# Fitting a nanobody to a helical face of a DUF982 protein

A surface that mixes exposed hydrophobic side chains with carboxylates poses a double problem: a binder must cover the nonpolar groups while leaving the charged ones access to water or a polar partner. The largely helical site on this DUF982 domain-containing protein is such a surface. All structures and binding effects described here were computed, not measured.

Target sequence: MNTPWTKPVVISIGDPPVETAIETTQGAAWAMIEDWPVEDGTALDRALTVCAAVDAGKSKPEDARKAFVEAAKEAHILVRA

Starting nanobody (VHH): QVQLQESGGGLVQAGGSLRLSCTTSGRTFSIYIMSWFRQAPGEEREFVGAISRSGRIAYYADSVKGRFTISRDNAKNTFYLQMNSLKTEDTAVYYCAARDSESKSYSLLDPDYWGQGTQVTVSS

Co-folded model of the target and the binder:
Amino acid sequence: MNTPWTKPVVISIGDPPVETAIETTQGAAWAMIEDWPVEDGTALDRALTVCAAVDAGKSKPEDARKAFVEAAKEAHILVRA
Amino acid sequence: QVQLQESGGGLVQAGGSLRLSCTTSGRTFSIYIMSWFRQAPGEEREFVGAISRSGRIAYYADSVKGRFTISRDNAKNTFYLQMNSLKTEDTAVYYCAARDSESKSYSLLDPDYWGQGTQVTVSS
Repeated sequence: MNTPWTKPVVISIGDPPVETAIETTQGAAWAMIEDWPVEDGTALDRALTVCAAVDAGKSKPEDARKAFVEAAKEAHILVRA
Repeated sequence: QVQLQESGGGLVQAGGSLRLSCTTSGRTFSIYIMSWFRQAPGEEREFVGAISRSGRIAYYADSVKGRFTISRDNAKNTFYLQMNSLKTEDTAVYYCAARDSESKSYSLLDPDYWGQGTQVTVSS
């Protein structure tokens, strides 16, 4: 269930930081595990939970997108949603 | 190259707990994203969860969230899976896996290195 979101979410991650377009639930999970700049956060925890629910078919891909945007805001890396 | 060795598998009754360990030989463990997968007979290999290089962020498959905990101790080059409230459907061979920081895959489902696996059997 790696269906592309209707609109990508662009974040700034990595070292050096690079604008990266995230288009799917699996891409969001990857970003949060690979290069996330903060160690914890309520929005981060929720986004990981929602991504897992989407992968299990229990939630819609757009629910993961919304949660991911909030996690990116929390981490101060959101460029464009 | 990294070699991964799982341990701690065995037979356990439903509702019980079991802790798996994964160790590496001779490599800097902290550069890898580590994950657990499992495979039951006749089924495809299933993602269980992954943990960030620092050990601070973990991501779990929905089927195990709240029952399983992934952790790592980079000083000991050891990666753990604590399994609680085990069910018969958790019966599988469990594999430790590692993802290289230089991998070009942008998916947690495609690790670079695999262990040999350890059997977990949950009896009712």

Residues are numbered sequentially along each chain, not by an antibody scheme. Each variant was built from and compared with the reference, the best design up to that point.

## 1. I57M and S101N

Binder I57, in CDR2, lay against target I33 and L44, while binder S101, in CDR3, grazed target E34. Per the model, I57M with S101N probably lowered affinity greatly. No reliable binding arrangement emerged. Flexible methionine may have fitted the hydrophobic patch poorly, but the edits were not tested separately.

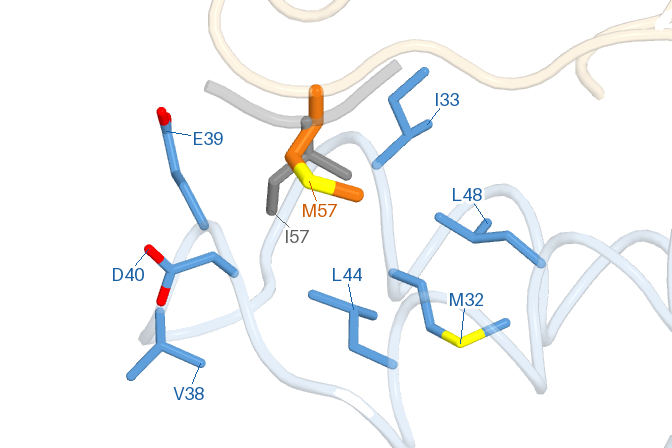
I57M among target M32, I33, V38, E39, D40, L44 and L48, with the old side chain gray, the new one orange and target residues blue. Throughout, dashed lines are the polar contacts of just the one model drawn; some don't hold up in repeat predictions, and the text doesn't count them.

## 2. R99I

Binder R99, in CDR3, made only glancing contact with target W30 and E34. The sequence containing R99I was predicted to bind far more loosely. The complex could not be modelled with confidence, a result that arginine's sparse contacts did not explain.

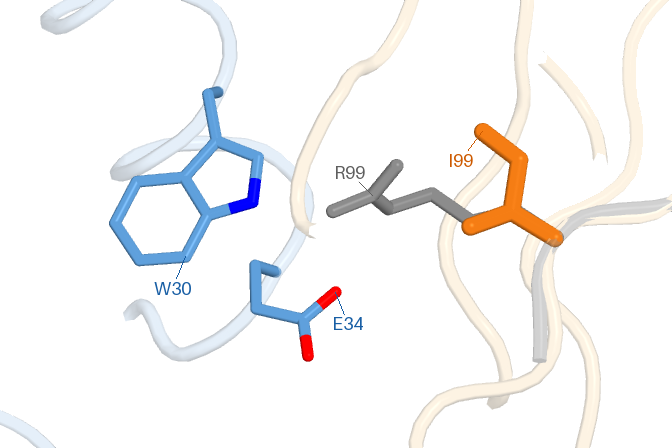
R99I near target W30 and E34, with the variant laid onto the reference pose.

## 3. Y106V

In CDR3, binder Y106 rested against target W30. With Y106V, engagement was expected to be impaired. Valine scarcely reached the tryptophan, and binder L108 and D62 lost contact with target I33 and A52, respectively. Binder I33 and R99 gained contact with target W30, and R99 paired with target E34, but these gains apparently did not replace the lost packing.

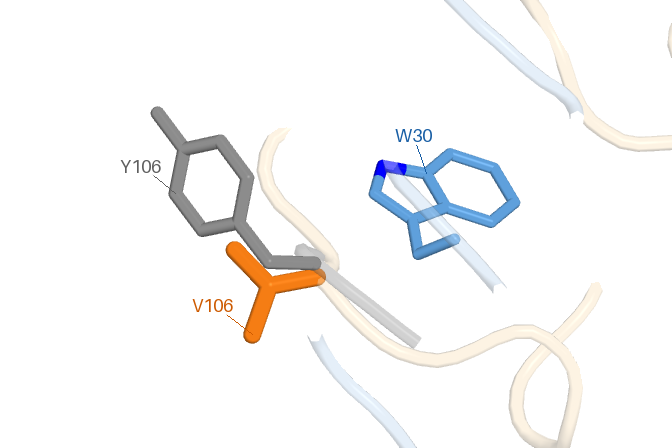
Y106V beside target W30.

## 4. S52T

Binder S52, in CDR2, sat against target I33. The model indicated that S52T probably reduced affinity sharply. It found no dependable pose, perhaps because this spot left no room for threonine's extra methyl group.

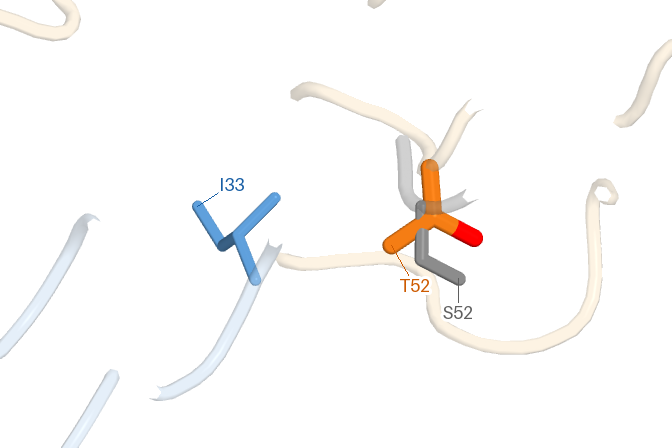
S52T beside target I33.

## 5. I57R

Arginine replaced binder I57, which touched target I33 and L44. The resulting sequence bound much more loosely in the prediction, and its placement was uncertain. A long, charged side chain was probably costly to bury against two aliphatic residues, despite the acidic groups nearby.

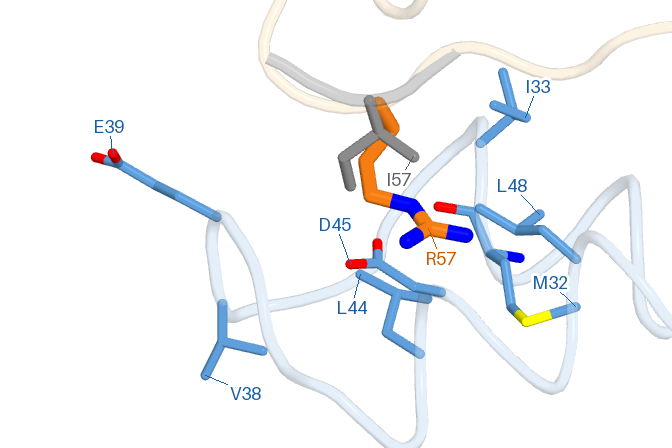
I57R laid onto the reference pose, among target M32, I33, V38, E39, L44, D45 and L48.

## 6. R99Q and Y106F

Binder R99 skimmed target W30 and E34, and binder Y106 leaned on the same tryptophan. With R99Q and Y106F together, predicted engagement was severely impaired. No credible complex was obtained, so the effect of removing arginine's charge could not be separated from that of removing tyrosine's hydroxyl.

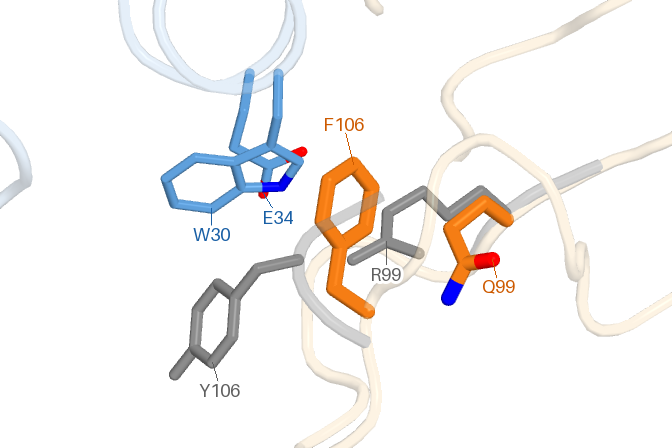
R99Q and Y106F laid onto the reference pose, near target W30 and E34.

## 7. Y106S

Serine replaced the ring of binder Y106 that lay against target W30. According to the model, Y106S probably lowered affinity. Serine kept no consistent target contact. Although binder R99 gained contact with target W30, binder R53 lost its salt bridge to target E34, and binder Y59 no longer packed against target I33. Like valine, serine seemed too short to engage the tryptophan.

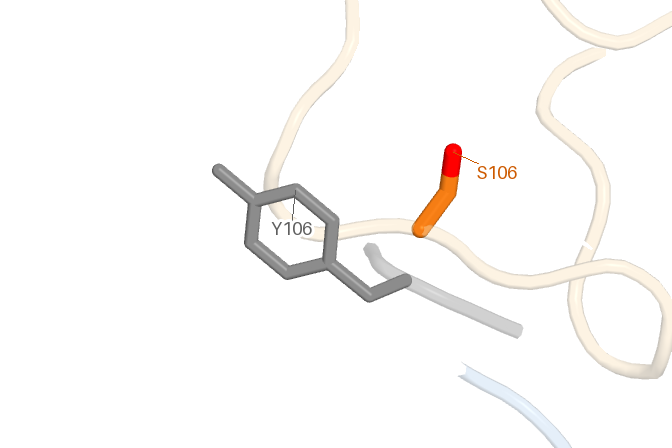
Y106S, with the earlier binder laid onto the new pose and no target residue near enough to draw.

## 8. R56K

Binder R56, in CDR2, lay along target E39 and formed a salt bridge with it. The sequence containing R56K was predicted to bind more tightly and became the reference. Lysine kept both interactions, while binder S107 gained a hydrogen bond to target Q26. The benefit may have been indirect, since the local contacts did not explain it.

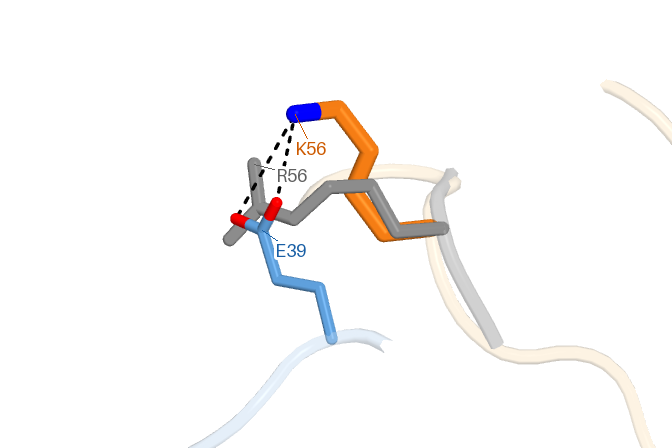
R56K beside target E39.

## 9. Y59L

Binder Y59, in CDR2, touched target A29, I33, L48, C51 and A52, and hydrogen-bonded to target D55 and the A52 backbone. Once the binder took on Y59L, its computed engagement was greatly impaired. No trustworthy pose remained. Leucine is hydrophobic, but it lacks the hydroxyl and probably could not cover the same surface as the ring.

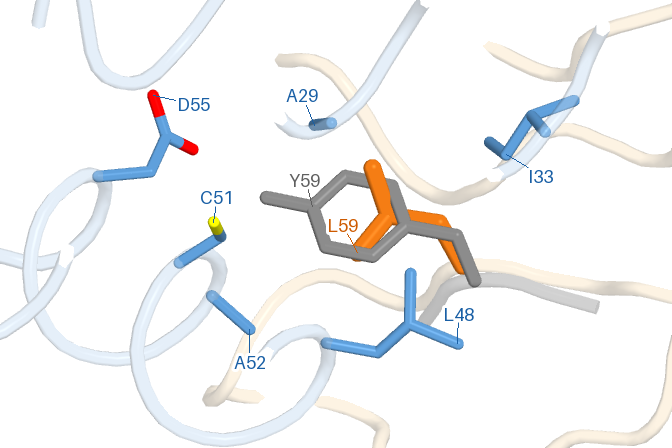
Y59L among target A29, I33, L48, C51, A52 and D55.

## 10. K56H

Histidine replaced binder K56, the salt-bridge partner of target E39. Per the model, K56H probably left affinity about the same, and the reference kept lysine. Histidine still lay against the glutamate and offered a hydrogen bond instead, suggesting that a full positive charge was unnecessary.

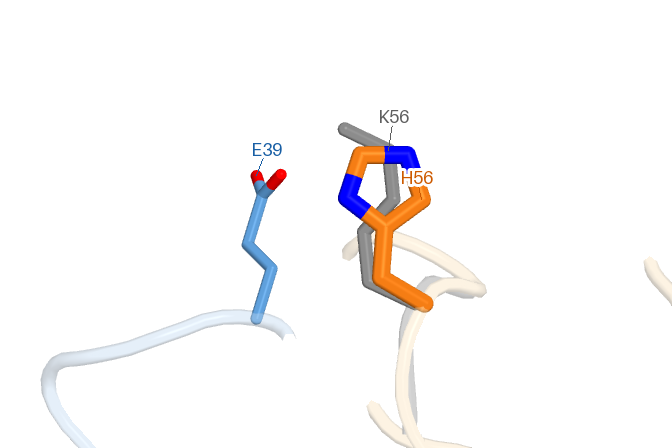
K56H beside target E39.

## 11. I51L and L109Y

Binder I51, in CDR2, only brushed target I33, while binder L109, in CDR3, contacted target Q26. The sequence containing I51L and L109Y bound more tightly in the model, and both edits were carried forward. Binder L51 remained peripheral, whereas Y109 kept the contact with target Q26 and added a hydrogen bond to target D55. That bond was a plausible contributor, although neither edit was tested alone.

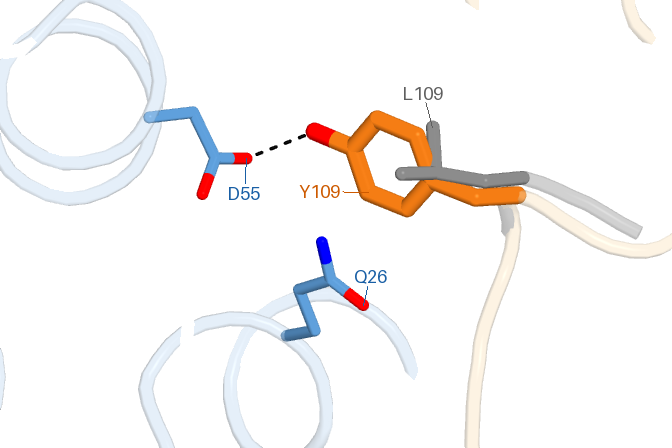
L109Y with target Q26 and D55.

## 12. L51I and R53W

Binder L51 lightly touched target I33, and binder R53, also in CDR2, held target E34 through a salt bridge and a hydrogen bond to its backbone. With L51I and R53W, engagement was expected to suffer badly. Binder I51 remained marginal, and W53 found no lasting partner. Losing arginine's polar interactions was a likely cause, though the accompanying edit could not be excluded.

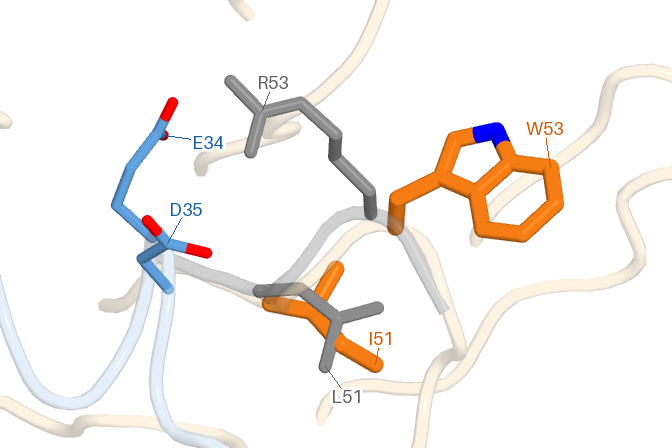
R53W and L51I, with target E34 and D35.

## 13. R99I

Binder R99 still grazed target W30 and E34, now in a reference carrying L51, K56 and Y109. Here the model indicated that R99I probably boosted affinity, and the variant became the reference. Binder I99 and I33 both settled against target W30, plausibly improving its hydrophobic burial. The same edit had fared far worse in variant 2, so its value apparently depended on the intervening edits.

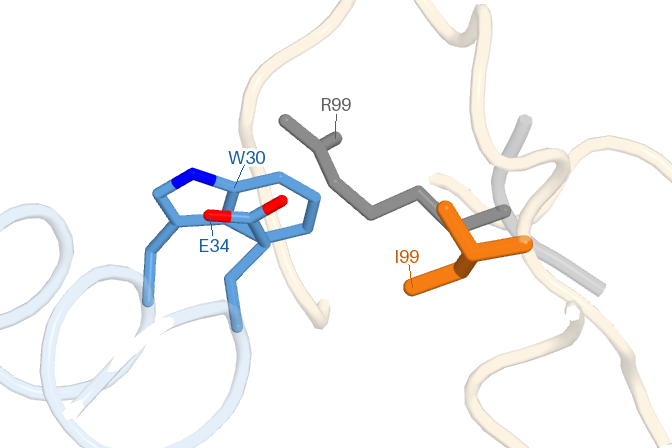
R99I near target W30 and E34.

## 14. Y106D

Binder Y106 now shared target W30 with binder I99, I33 and L108. The sequence containing Y106D was predicted to bind about as tightly, and the reference stood. Aspartate maintained contact with the tryptophan. The additional packing nearby may have made an aromatic ring dispensable.

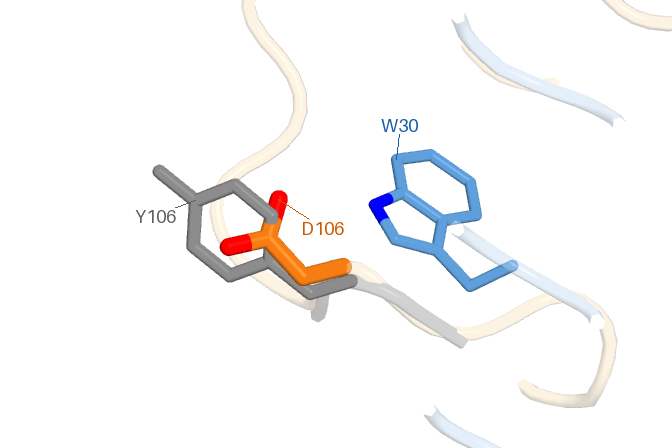
Y106D beside target W30.

## 15. K56R and Y109L

Binder K56 paired with target E39, while binder Y109 touched target Q26 and hydrogen-bonded to target D55. With K56R and Y109L, modelled engagement was strongly impaired. Arginine retained the salt bridge, but leucine hardly reached target Q26 and could not bond to target D55, which binder Y59 engaged instead. The result was consistent with a useful role for tyrosine, but variant 8 suggested that arginine also carried a cost.

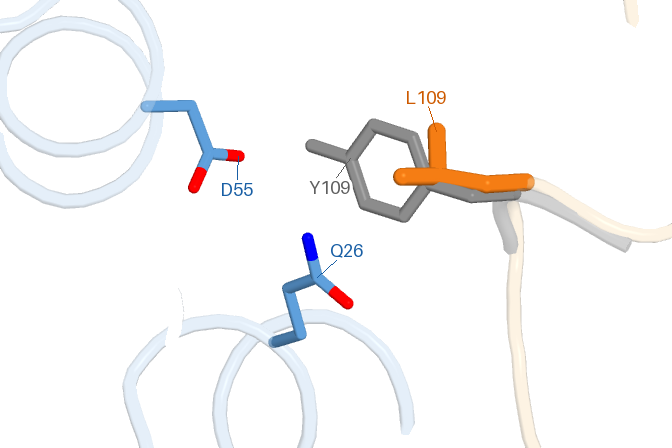
Y109L with target Q26 and D55.

## 16. Y106Q

Glutamine replaced binder Y106 against target W30. By the model's estimate, Y106Q probably did not alter affinity appreciably, and tyrosine was retained. Like aspartate, glutamine still contacted the tryptophan, which may have mattered more than aromaticity. Valine and serine, however, had been tested against an earlier reference.

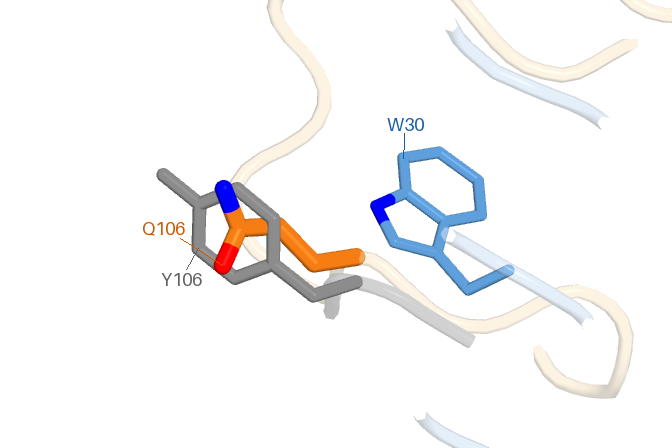
Y106Q beside target W30.

## 17. K56G

This edit removed the side chain of binder K56, which paired with target E39. The sequence containing K56G bound with roughly unchanged tightness in the prediction, and the reference kept lysine. Glycine made only faint contact with the glutamate, implying that the salt bridge contributed little overall. The gain in variant 8 may therefore have come from removing arginine.

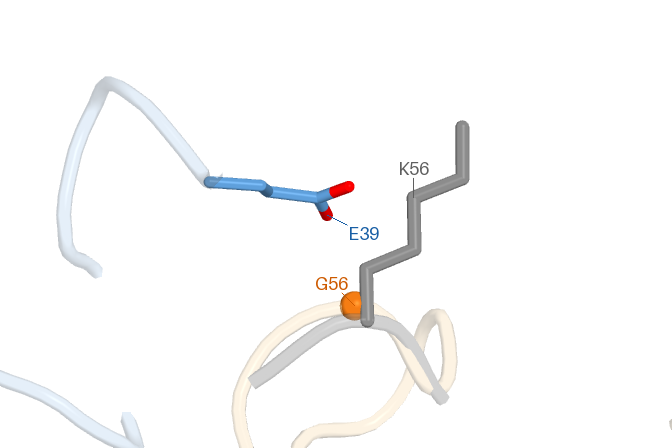
K56G beside target E39.

## What the target wants from a binder

The best design was variant 13, which carried I51L, R56K, R99I and L109Y. It had a confidently modelled interface and was predicted to bind far better than the start.

Final sequence: QVQLQESGGGLVQAGGSLRLSCTTSGRTFSIYIMSWFRQAPGEEREFVGALSRSGKIAYYADSVKGRFTISRDNAKNTFYLQMNSLKTEDTAVYYCAAIDSESKSYSLYDPDYWGQGTQVTVSS

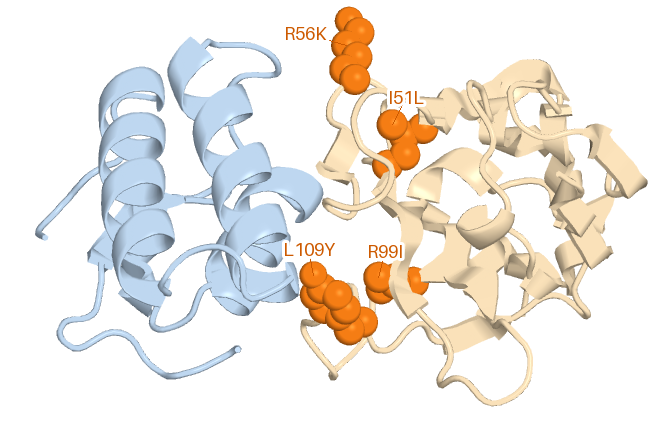
The final complex, with the target pale blue, the binder pale orange and side chains that differ from the start as orange spheres.

The predictions favored close packing around target I33: a small serine at binder position 52, isoleucine at 57, and tyrosine at 59, which also hydrogen-bonded to the target backbone. They favored hydrophobic cover for target W30, supplied by binder I33, I99, Y106 and L108, although I99 helped only after the other retained edits were present.

Among the polar contacts, the preferred designs had binder R53 facing target E34 and binder Y109 facing target Q26 and D55, with the evidence for both coming from paired edits. Binder position 56 accepted lysine, histidine or glycine, while arginine fared less well. Position 106 accepted aspartate or glutamine in the final background.

The predictions argued against threonine at binder position 52, arginine at 57, leucine at 59 and, at least in the starting background, side chains at 106 too short to pack against target W30.